Engineer: The binder covers a mostly helical surface of an antitoxin SocA-like Panacea domain-containing protein, with greasy patches, charged side chains and adjoining loops.

The target sequence is MVTKSDLLLSFIYSCGRSKKNNEPIPSVTHLQEEIFLLFRSASFSDMMDSYHFEPRWYGPFSMDLSRDLTDFKSRGLISFDELRLTDKGFKIAASIWNSLDDFERQQICEVKAKYNHMSLPELIDTAYSMYPKFIKKSVIDKEAADKYFSDFLEENKISEEDVISAVNLAKKAMRH

The starting two-helix minibinder is SEEERLKKEYEEEVAFIEDSEEKFVEENTGKLSEKMIQLVLLILDYAIVLSKVKYKEKLKKVQ

Folding the sequences together gives this model.
């Protein structure tokens, strides 16, 4: 039985529409949504709760997935410049890939081929149309965004000081 | 057309904010708490919502 991190490596390893293994993924947000959809496919639905996805403004998001990706980068498995495997990562992922059955490999390739080339707005719309329970917490308009933000602060007991710090960090992030 | 120009401008803004989110997570995972990272990402997502509102207002003026 494969682990969630094995499937993550296998997904990055897969060929998608390029017909060549290790087709780059356009962004971390693409990867988040593509893995969300992969774990809801027939072959992997038993693992659908393995990454704890929560609603976000622009799609379901898992911090556990972000941590795994950071771990892979720290281990030299993923390129710094693109979301694709290094030579070291490729060899590890190939071993995992060969341990999968034909249906599992086919499903991974189909998900990547279908979604990796979508624009991010199209991909997010697809995820929400297929799994509408995430829509209730997703960003639809400014009023919904304001309510979701307020609810997030209350539920997580976020202090005003932390909000001010986060706003400053967000502003800094957008100045690059 | 003007509509195509506005759509492209909007899409470029969204792509920029998404790139900012990606870089933020890469730079700060392991350095900031998970809760703080989630909060910053939520604020950046809110900036995308504001960009969408601005785009829709500009489209109304093109009629």
């Amino acid at each position: 039985m494969v682990t969630k991190s094995d499937l993550l490596l296998s997904f990055i390893y897969s060929c998608g529409r390029s017909k060549k293994n290790n087709e780059p993924i356009p962004s971390v947000t693409h990867l988040q949504e593509e893995i969300f959809l992969l774990f809801r496919s027939a072959s992997f639905s038993d693992m659908m709760d393995s990454y704890h996805f929560e609603p976000r403004w622009y799609g379901p998001f898992s911090m556990d997935l972000s941590r795994d990706l950071t771990d892979f980068k720290s281990r030299g498995l993923i390129s710094f410049d693109e979301l694709r495997l290094t030579d070291k990562g490729f060899k590890i992922a190939a071993s995992i890939w060969n341990s999968l059955d034909d249906f599992e490999r086919q499903q991974i390739c189909e998900v990547k081929a279908k979604y990796n080339h979508m624009s991010l707005p199209e991909l997010i719309d697809t995820a929400y149309s297929m799994y509408p329970k995430f829509i209730k917490k997703s960003v639809i308009d400014k009023e919904a965004a304001d309510k979701y933000f307020s609810d997030f602060l209350e539920e997580n007991k976020i202090s005003e000081e932390d909000v001010i710090s986060a706003v400053n960090l967000a502003k800094k992030a957008m100045r690059h | 057309s003007e509509e195509e120009r506005l759509k492209k401008e909007y899409e470029e803004e969204v792509a920029f904010i998404e790139d900012s989110e990606e870089k933020f997570v890469e730079e700060n995972t392991g350095k900031l708490s998970e809760k703080m990272i989630q909060l910053v990402l939520l604020i950046l997502d809110y900036a995308i919502v504001l960009s969408k509102v601005k785009y829709k207002e500009k489209l109304k003026k093109v009629q």

Analyst: All structures and outcomes here are model predictions, not measurements. Mutated residues belong to the binder, and their contact partners to the target.

Engineer: Phe16 touches Met174 and His176, Val40 meets Ala166, Leu169 and Ala170, Asp45 salt-bridges Arg56, and Ile48 meets Tyr58. Would Phe16Asn, Val40Leu, Asp45Ala and Ile48Asn disrupt binding?

Analyst: Yes, predicted binding is severely disrupted, with no reliable placement of the binder. Removing two hydrophobic side chains and a salt bridge may contribute.

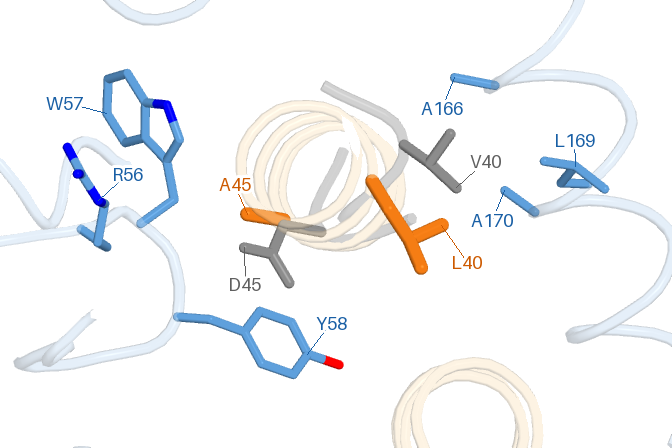
Val40Leu and Asp45Ala near target Ala166 and Arg56, with old side chains gray, new ones orange and target residues blue. Here and below, any dashes link polar atoms that lie close in one sampled model; the discussion ignores those that don't recur across predictions.

Engineer: At those same sites, in which direction does Val40Leu with Asp45Glu push binding?

Analyst: Sharply downward in the prediction, again without a trustworthy pose. Either longer side chain might crowd the interface.

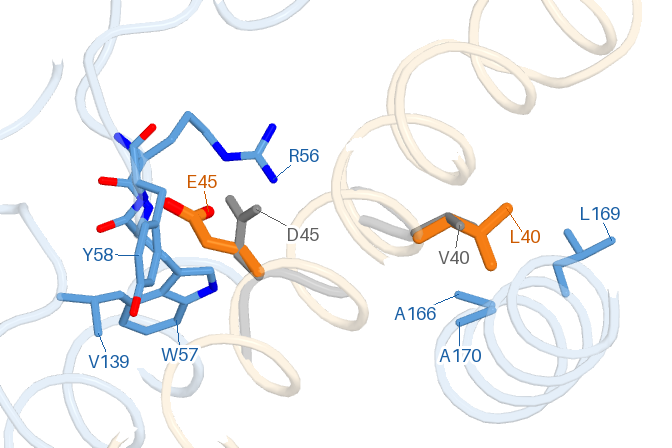
Asp45Glu and Val40Leu laid onto the parent's pose, near target Arg56 and Ala166.

Engineer: Glu18 grazes Leu120. Explain what Glu18Lys with Asp45Glu does.

Analyst: It leaves predicted binding about unchanged, so the parent stays. Lys18 reaches Thr29, Tyr58 and Leu120, while Glu45 keeps Trp57 but loses the salt bridge. That casts suspicion on Val40Leu earlier, unless Lys18 is compensating.

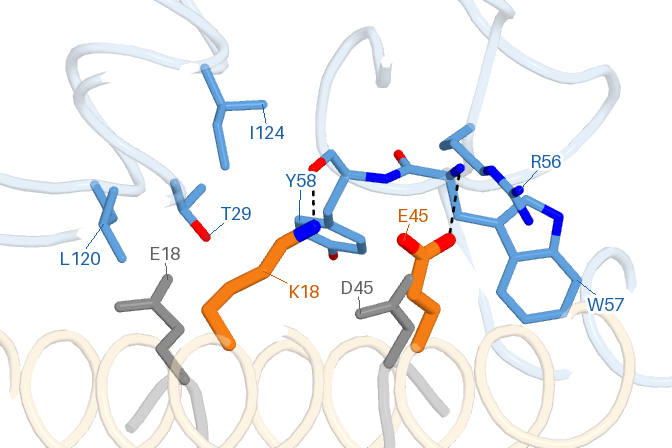
Asp45Glu and Glu18Lys near target Arg56, Trp57 and Leu120.

Engineer: Glu34 salt-bridges Arg67, and Gln38 skims Glu54 and Phe152. Which way does binding move with Glu18Ile, Glu34Asp and Gln38Arg?

Analyst: Upward, as modelled, making this the parent. Ile18 rests against Leu120, Asp34 keeps the bridge, and Arg38 pairs with Glu54. The hydrophobic match and added charge pair may both help.

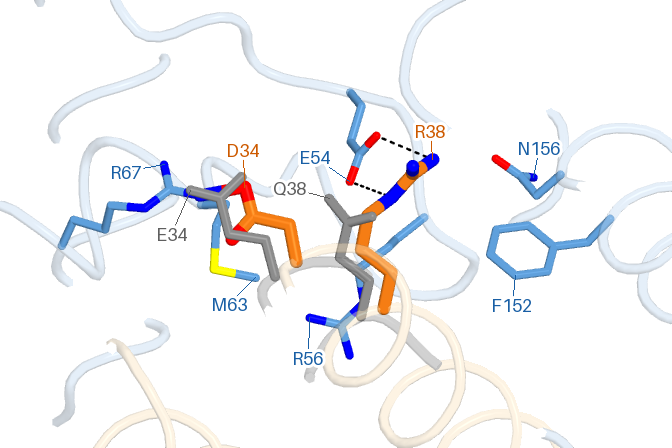
Gln38Arg and Glu34Asp near target Glu54 and Arg67.

Engineer: Glu13 has no lasting partner, Glu21 salt-bridges Arg56, the binder's Thr29 meets Arg67 and Thr70, and Lys52 brushes Val139. Tell me if Glu13Arg, Glu21Gln, Thr29Ile and Lys52His compromise binding.

Analyst: They strengthen predicted binding, and all carry forward. Arg13 grazes Met174, Gln21 hydrogen-bonds to Arg56, Ile29 adds Ser66, and His52 meets Ile140. Broader packing is a plausible shared benefit.

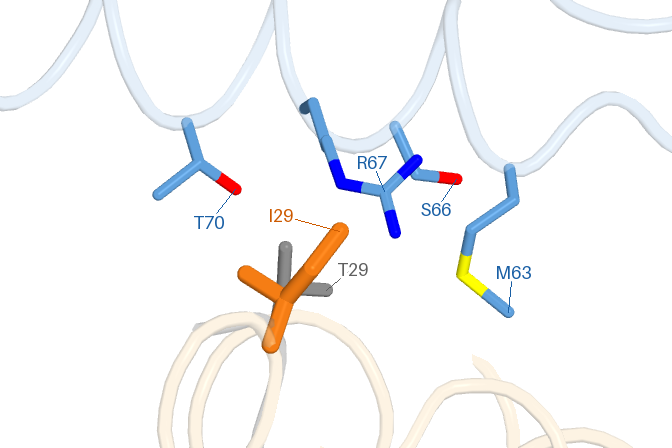
Thr29Ile near target Ser66, Arg67 and Thr70.

Engineer: Val25 skims Phe61, Lys35 touches Ile158, and Val49 meets Trp57 and Ala145. Would you expect Val25Met, Lys35Glu and Val49Ile to destabilise the complex?

Analyst: Yes, it is predicted to be less stable. Met25 engages Phe61 and Ile49 keeps its partners, but Glu35 lets go. The binder's Tyr46 also loses its hydrogen bond to Lys142; these losses may outweigh the gain.

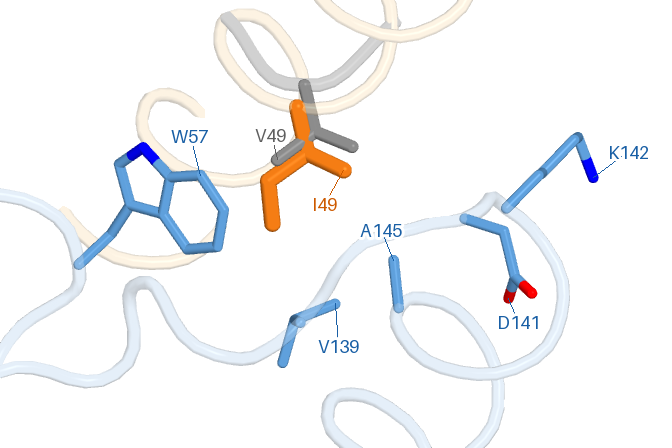
Val49Ile near target Trp57 and Ala145.

Engineer: Ile17 touches Met174, and Tyr46 hydrogen-bonds to Lys142 and Asp146. Would Ile17Trp, Tyr46Trp and Val49Asn disrupt binding?

Analyst: Yes, heavily, the model predicts. Trp17 keeps Met174, but Trp46 trades both bonds for Phe149 contact, and Asn49 loses Ala145. The tyrosine hydroxyl probably matters.

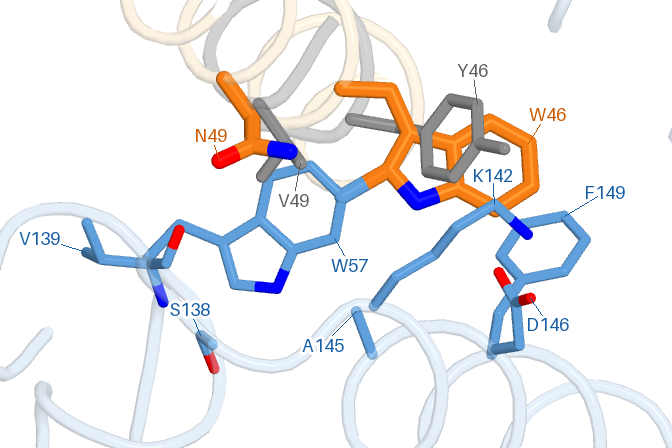
Val49Asn and Tyr46Trp near target Ala145, Asp146 and Phe149.

Engineer: Asp19 lacks a partner, Leu42 meets Tyr148, Phe149 and Phe152, and Ile43 meets Phe149, Ala166, Val167 and Ala170. Where do Asp19Ser, Leu42Ala and Ile43Thr push binding?

Analyst: Downward, by prediction. Ser19 stays free, Ala42 keeps only Phe149, and Thr43 only Val167 and Ala170. Smaller side chains likely underfill this greasy patch.

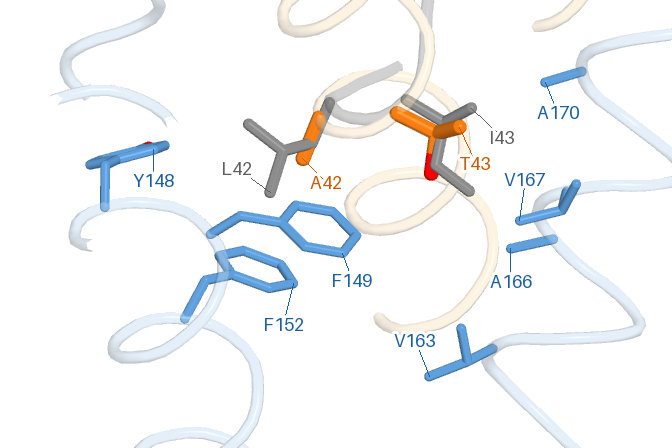
Ile43Thr and Leu42Ala near target Phe149, Phe152 and Val167.

Engineer: Val14 and Ile48 touch Tyr58, Ile18 meets Thr29, Tyr58 and Leu120, and Ile29 spans Ser66, Arg67 and Thr70. Explain what Val14Phe, Ile18Met, Ile29Tyr and Ile48Trp do.

Analyst: They greatly impair predicted binding. Phe14 and Trp48 gain partners, while Met18 loses Leu120 and Tyr29 loses Ser66. Three new rings may disturb the fit.

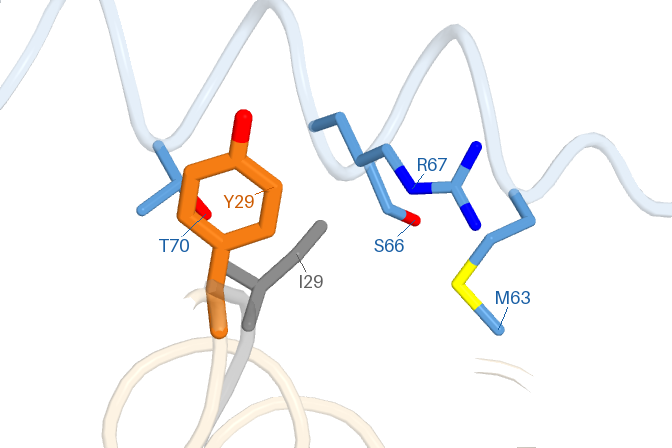
Ile29Tyr near target Ser66, Arg67 and Thr70.

Engineer: Phe24 touches Leu169 and Ala173, Glu26 salt-bridges Lys73, and Leu39 meets Phe152 and Ala166. Which way does binding move with Phe24Tyr, Glu26Thr and Leu39Phe?

Analyst: Steeply downward, as computed. Tyr24 disengages and Thr26 loses the bridge. Phe39 reaches more hydrophobic residues, which either fails to compensate or itself crowds the site.

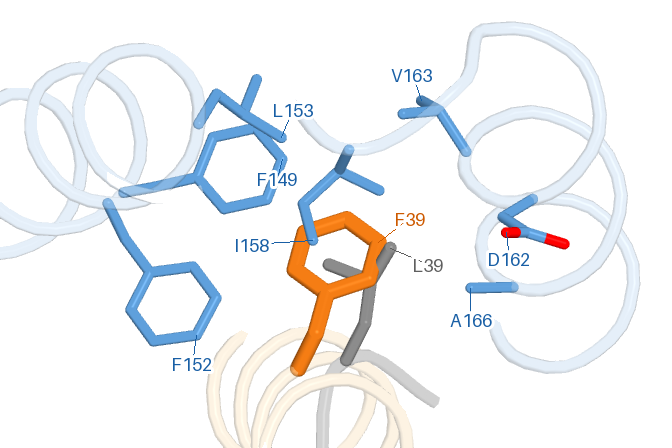
Leu39Phe near target Phe149, Phe152 and Ala166.

Engineer: Asp34 pairs with Arg67, Met36 lies along Asp162, Ala166 and Leu169, Arg38 pairs with Glu54, and His52 touches Ile140. Tell me if Asp34Glu, Met36Phe, Arg38Gln and His52Lys compromise binding.

Analyst: Yes, predicted binding suffers badly. Glu34 and Phe36 keep their partners, but Gln38 and Lys52 give up the Glu54 bridge and Ile140 contact, a likely cost.

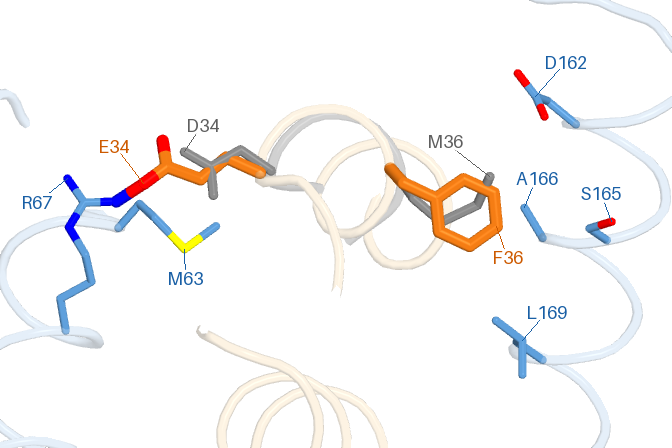
Met36Phe and Asp34Glu near target Leu169 and Arg67.

Engineer: Leu44 touches Ala170 and Met174. Would you expect Leu44Phe to destabilise the complex, together with Tyr46Leu at Asp146 and Ile48Val at Tyr58?

Analyst: Yes, modelled stability falls. Phe44 keeps its partners, Val48 swaps Tyr58 for Trp57, and Leu46 cannot hydrogen-bond, again suggesting a role for the hydroxyl.

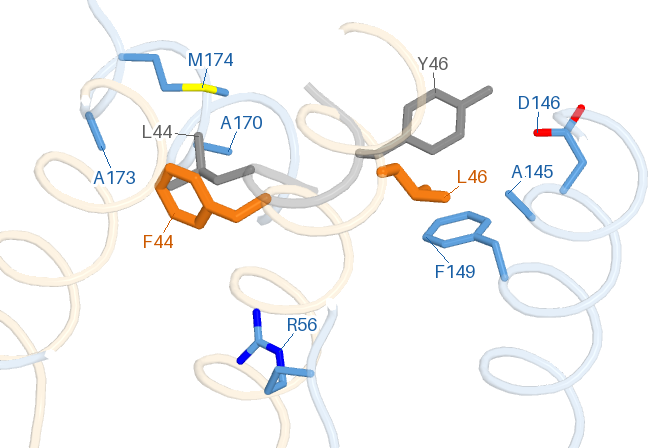
Tyr46Leu and Leu44Phe near target Asp146 and Met174.

Engineer: Arg13 grazes Met174, Ile18 reaches Tyr58 and Leu120, and Gln21 bonds to Arg56. Would Arg13Leu, Ile18Thr and Gln21Leu disrupt binding?

Analyst: Yes, predicted binding weakens. Leu13 disengages, Thr18 touches only Thr29, and Leu21 loses the hydrogen bond. Polarity seems misplaced: added at a greasy spot, removed beside a charge.

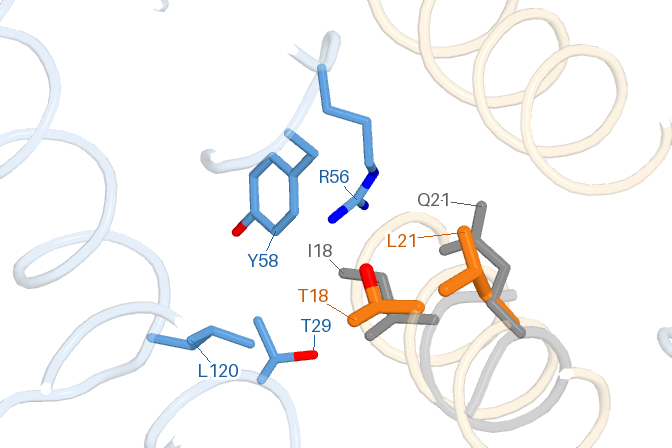
Ile18Thr and Gln21Leu near target Leu120 and Arg56.

Engineer: Neither Lys23 nor Ala47 has a lasting partner. In which direction do Lys23Arg and Ala47Trp push binding?

Analyst: Upward in the model, giving a new parent. Arg23 hydrogen-bonds to His176, and Trp47 covers Ala170, Lys171 and Met174. Both plausibly help by reaching unused surface.

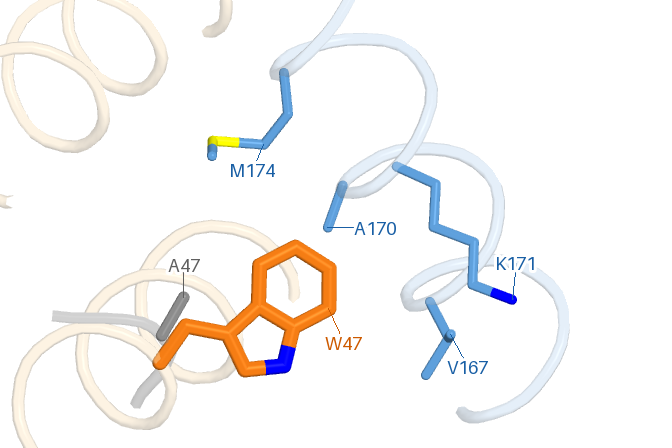
Ala47Trp near target Ala170, Lys171 and Met174.

Engineer: Glu22 touches Val28 and hydrogen-bonds to Thr29, while Leu39 meets Phe152, Asp162 and Ala166. Explain what Glu22Arg and Leu39Glu do.

Analyst: They severely impair predicted binding. Arg22 loses the hydrogen bonds, and Glu39 puts a negative charge near Asp162, probably causing repulsion.

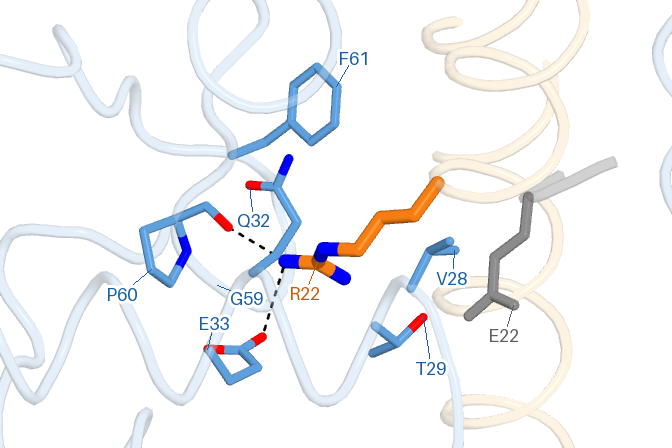
Glu22Arg near target Val28 and Thr29.

Engineer: With Glu22 bonded to Thr29, Arg38 to Glu54 and Tyr46 to Asp146, which way does binding move with Glu22Tyr, Arg38Tyr and Tyr46Lys?

Analyst: Far downward, by prediction. Tyr22 bonds to Pro60's backbone instead, Tyr38 hydrogen-bonds to Glu54, and Lys46 salt-bridges Asp146. These substitutes apparently cannot match the original pairings.

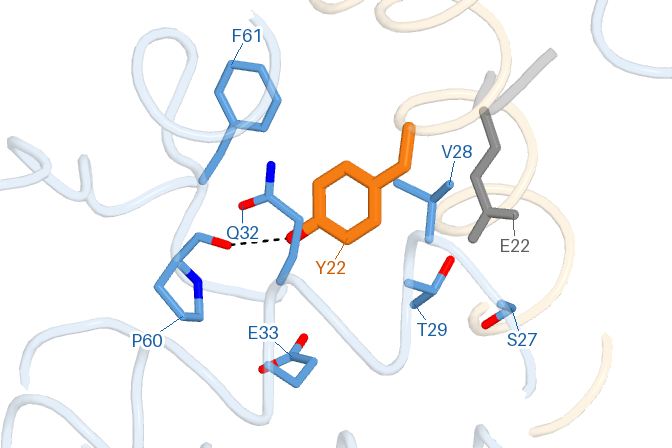
Glu22Tyr near target Thr29, Pro60 and Phe61.

Engineer: Arg23 holds His176, Asp34 holds Arg67, and Leu42 sits among aromatics. Tell me if Glu22Phe, Arg23Lys, Asp34Tyr and Leu42Phe compromise binding.

Analyst: Yes, predicted binding drops sharply. Phe42 keeps its neighbours, but Phe22, Lys23 and Tyr34 forfeit the bonds to Thr29, His176 and Arg67, which likely explains much of it.

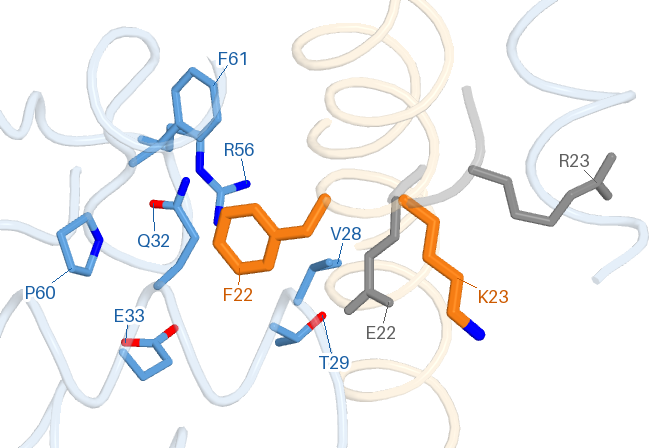
Glu22Phe and Arg23Lys near target Val28, Thr29 and Phe61.

Engineer: Ser20 bonds to Ala173's backbone and His176, and Leu41 touches Arg56 and Phe61. Would you expect Ser20Leu, Arg23Gln, Leu41Phe and Asp45Glu to destabilise the complex?

Analyst: Yes, predicted stability falls greatly. Phe41 keeps its partners, but Leu20 and Gln23 lose their hydrogen bonds and Glu45 its salt bridge. Asp45Glu was tolerated in another combination, so the others may matter more.

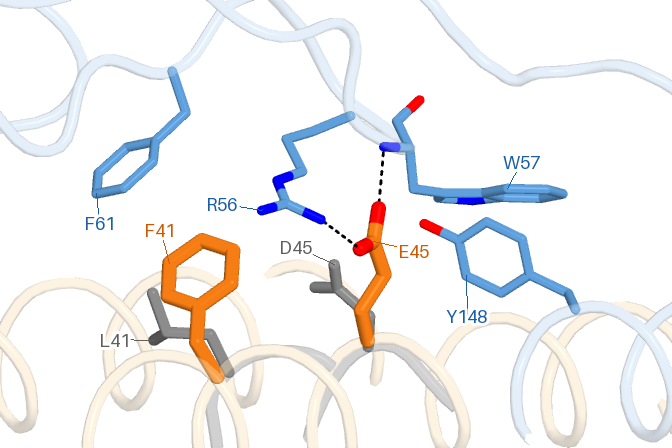
Asp45Glu and Leu41Phe near target Arg56, Trp57 and Phe61.

Engineer: Which design comes out best?

Analyst: The parent that gained Lys23Arg and Ala47Trp, predicted to bind far better than the start, with a confidently modelled interface.

Its sequence is SEEERLKKEYEERVAFIIDSQERFVEENIGKLSDKMIRLVLLILDYWIVLSHVKYKEKLKKVQ

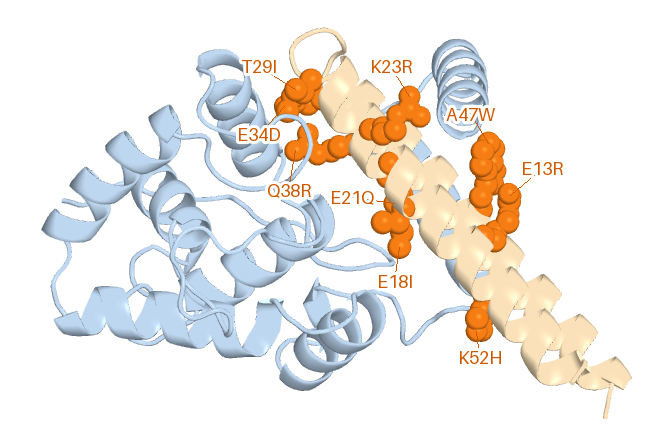
The final complex, with target pale blue, binder pale orange and side chains changed from the start as orange spheres.

Engineer: What does this target want from a binder?

Analyst: The predictions favor a hydrophobic second helix, with binder Leu39, Val40, Leu42, Ile43, Leu44 and Trp47 covering the target from Phe149 and Phe152 to Ala170 and Met174. Isoleucines at binder positions 18 and 29 extend the packing.

Around that, they favor matched polar groups: binder Asp34, Arg38, Glu26 and Asp45 opposite target Arg67, Glu54, Lys73 and Arg56, with hydrogen bonds from binder Glu22 to Thr29, Tyr46 to Asp146, and Ser20 and Arg23 to His176.

They disfavor enlarging Val40, shrinking the hydrophobic core, placing an acid near target Asp162, and trading polar bonds for bulk. Since mutations always come in groups, each single-position preference remains an inference.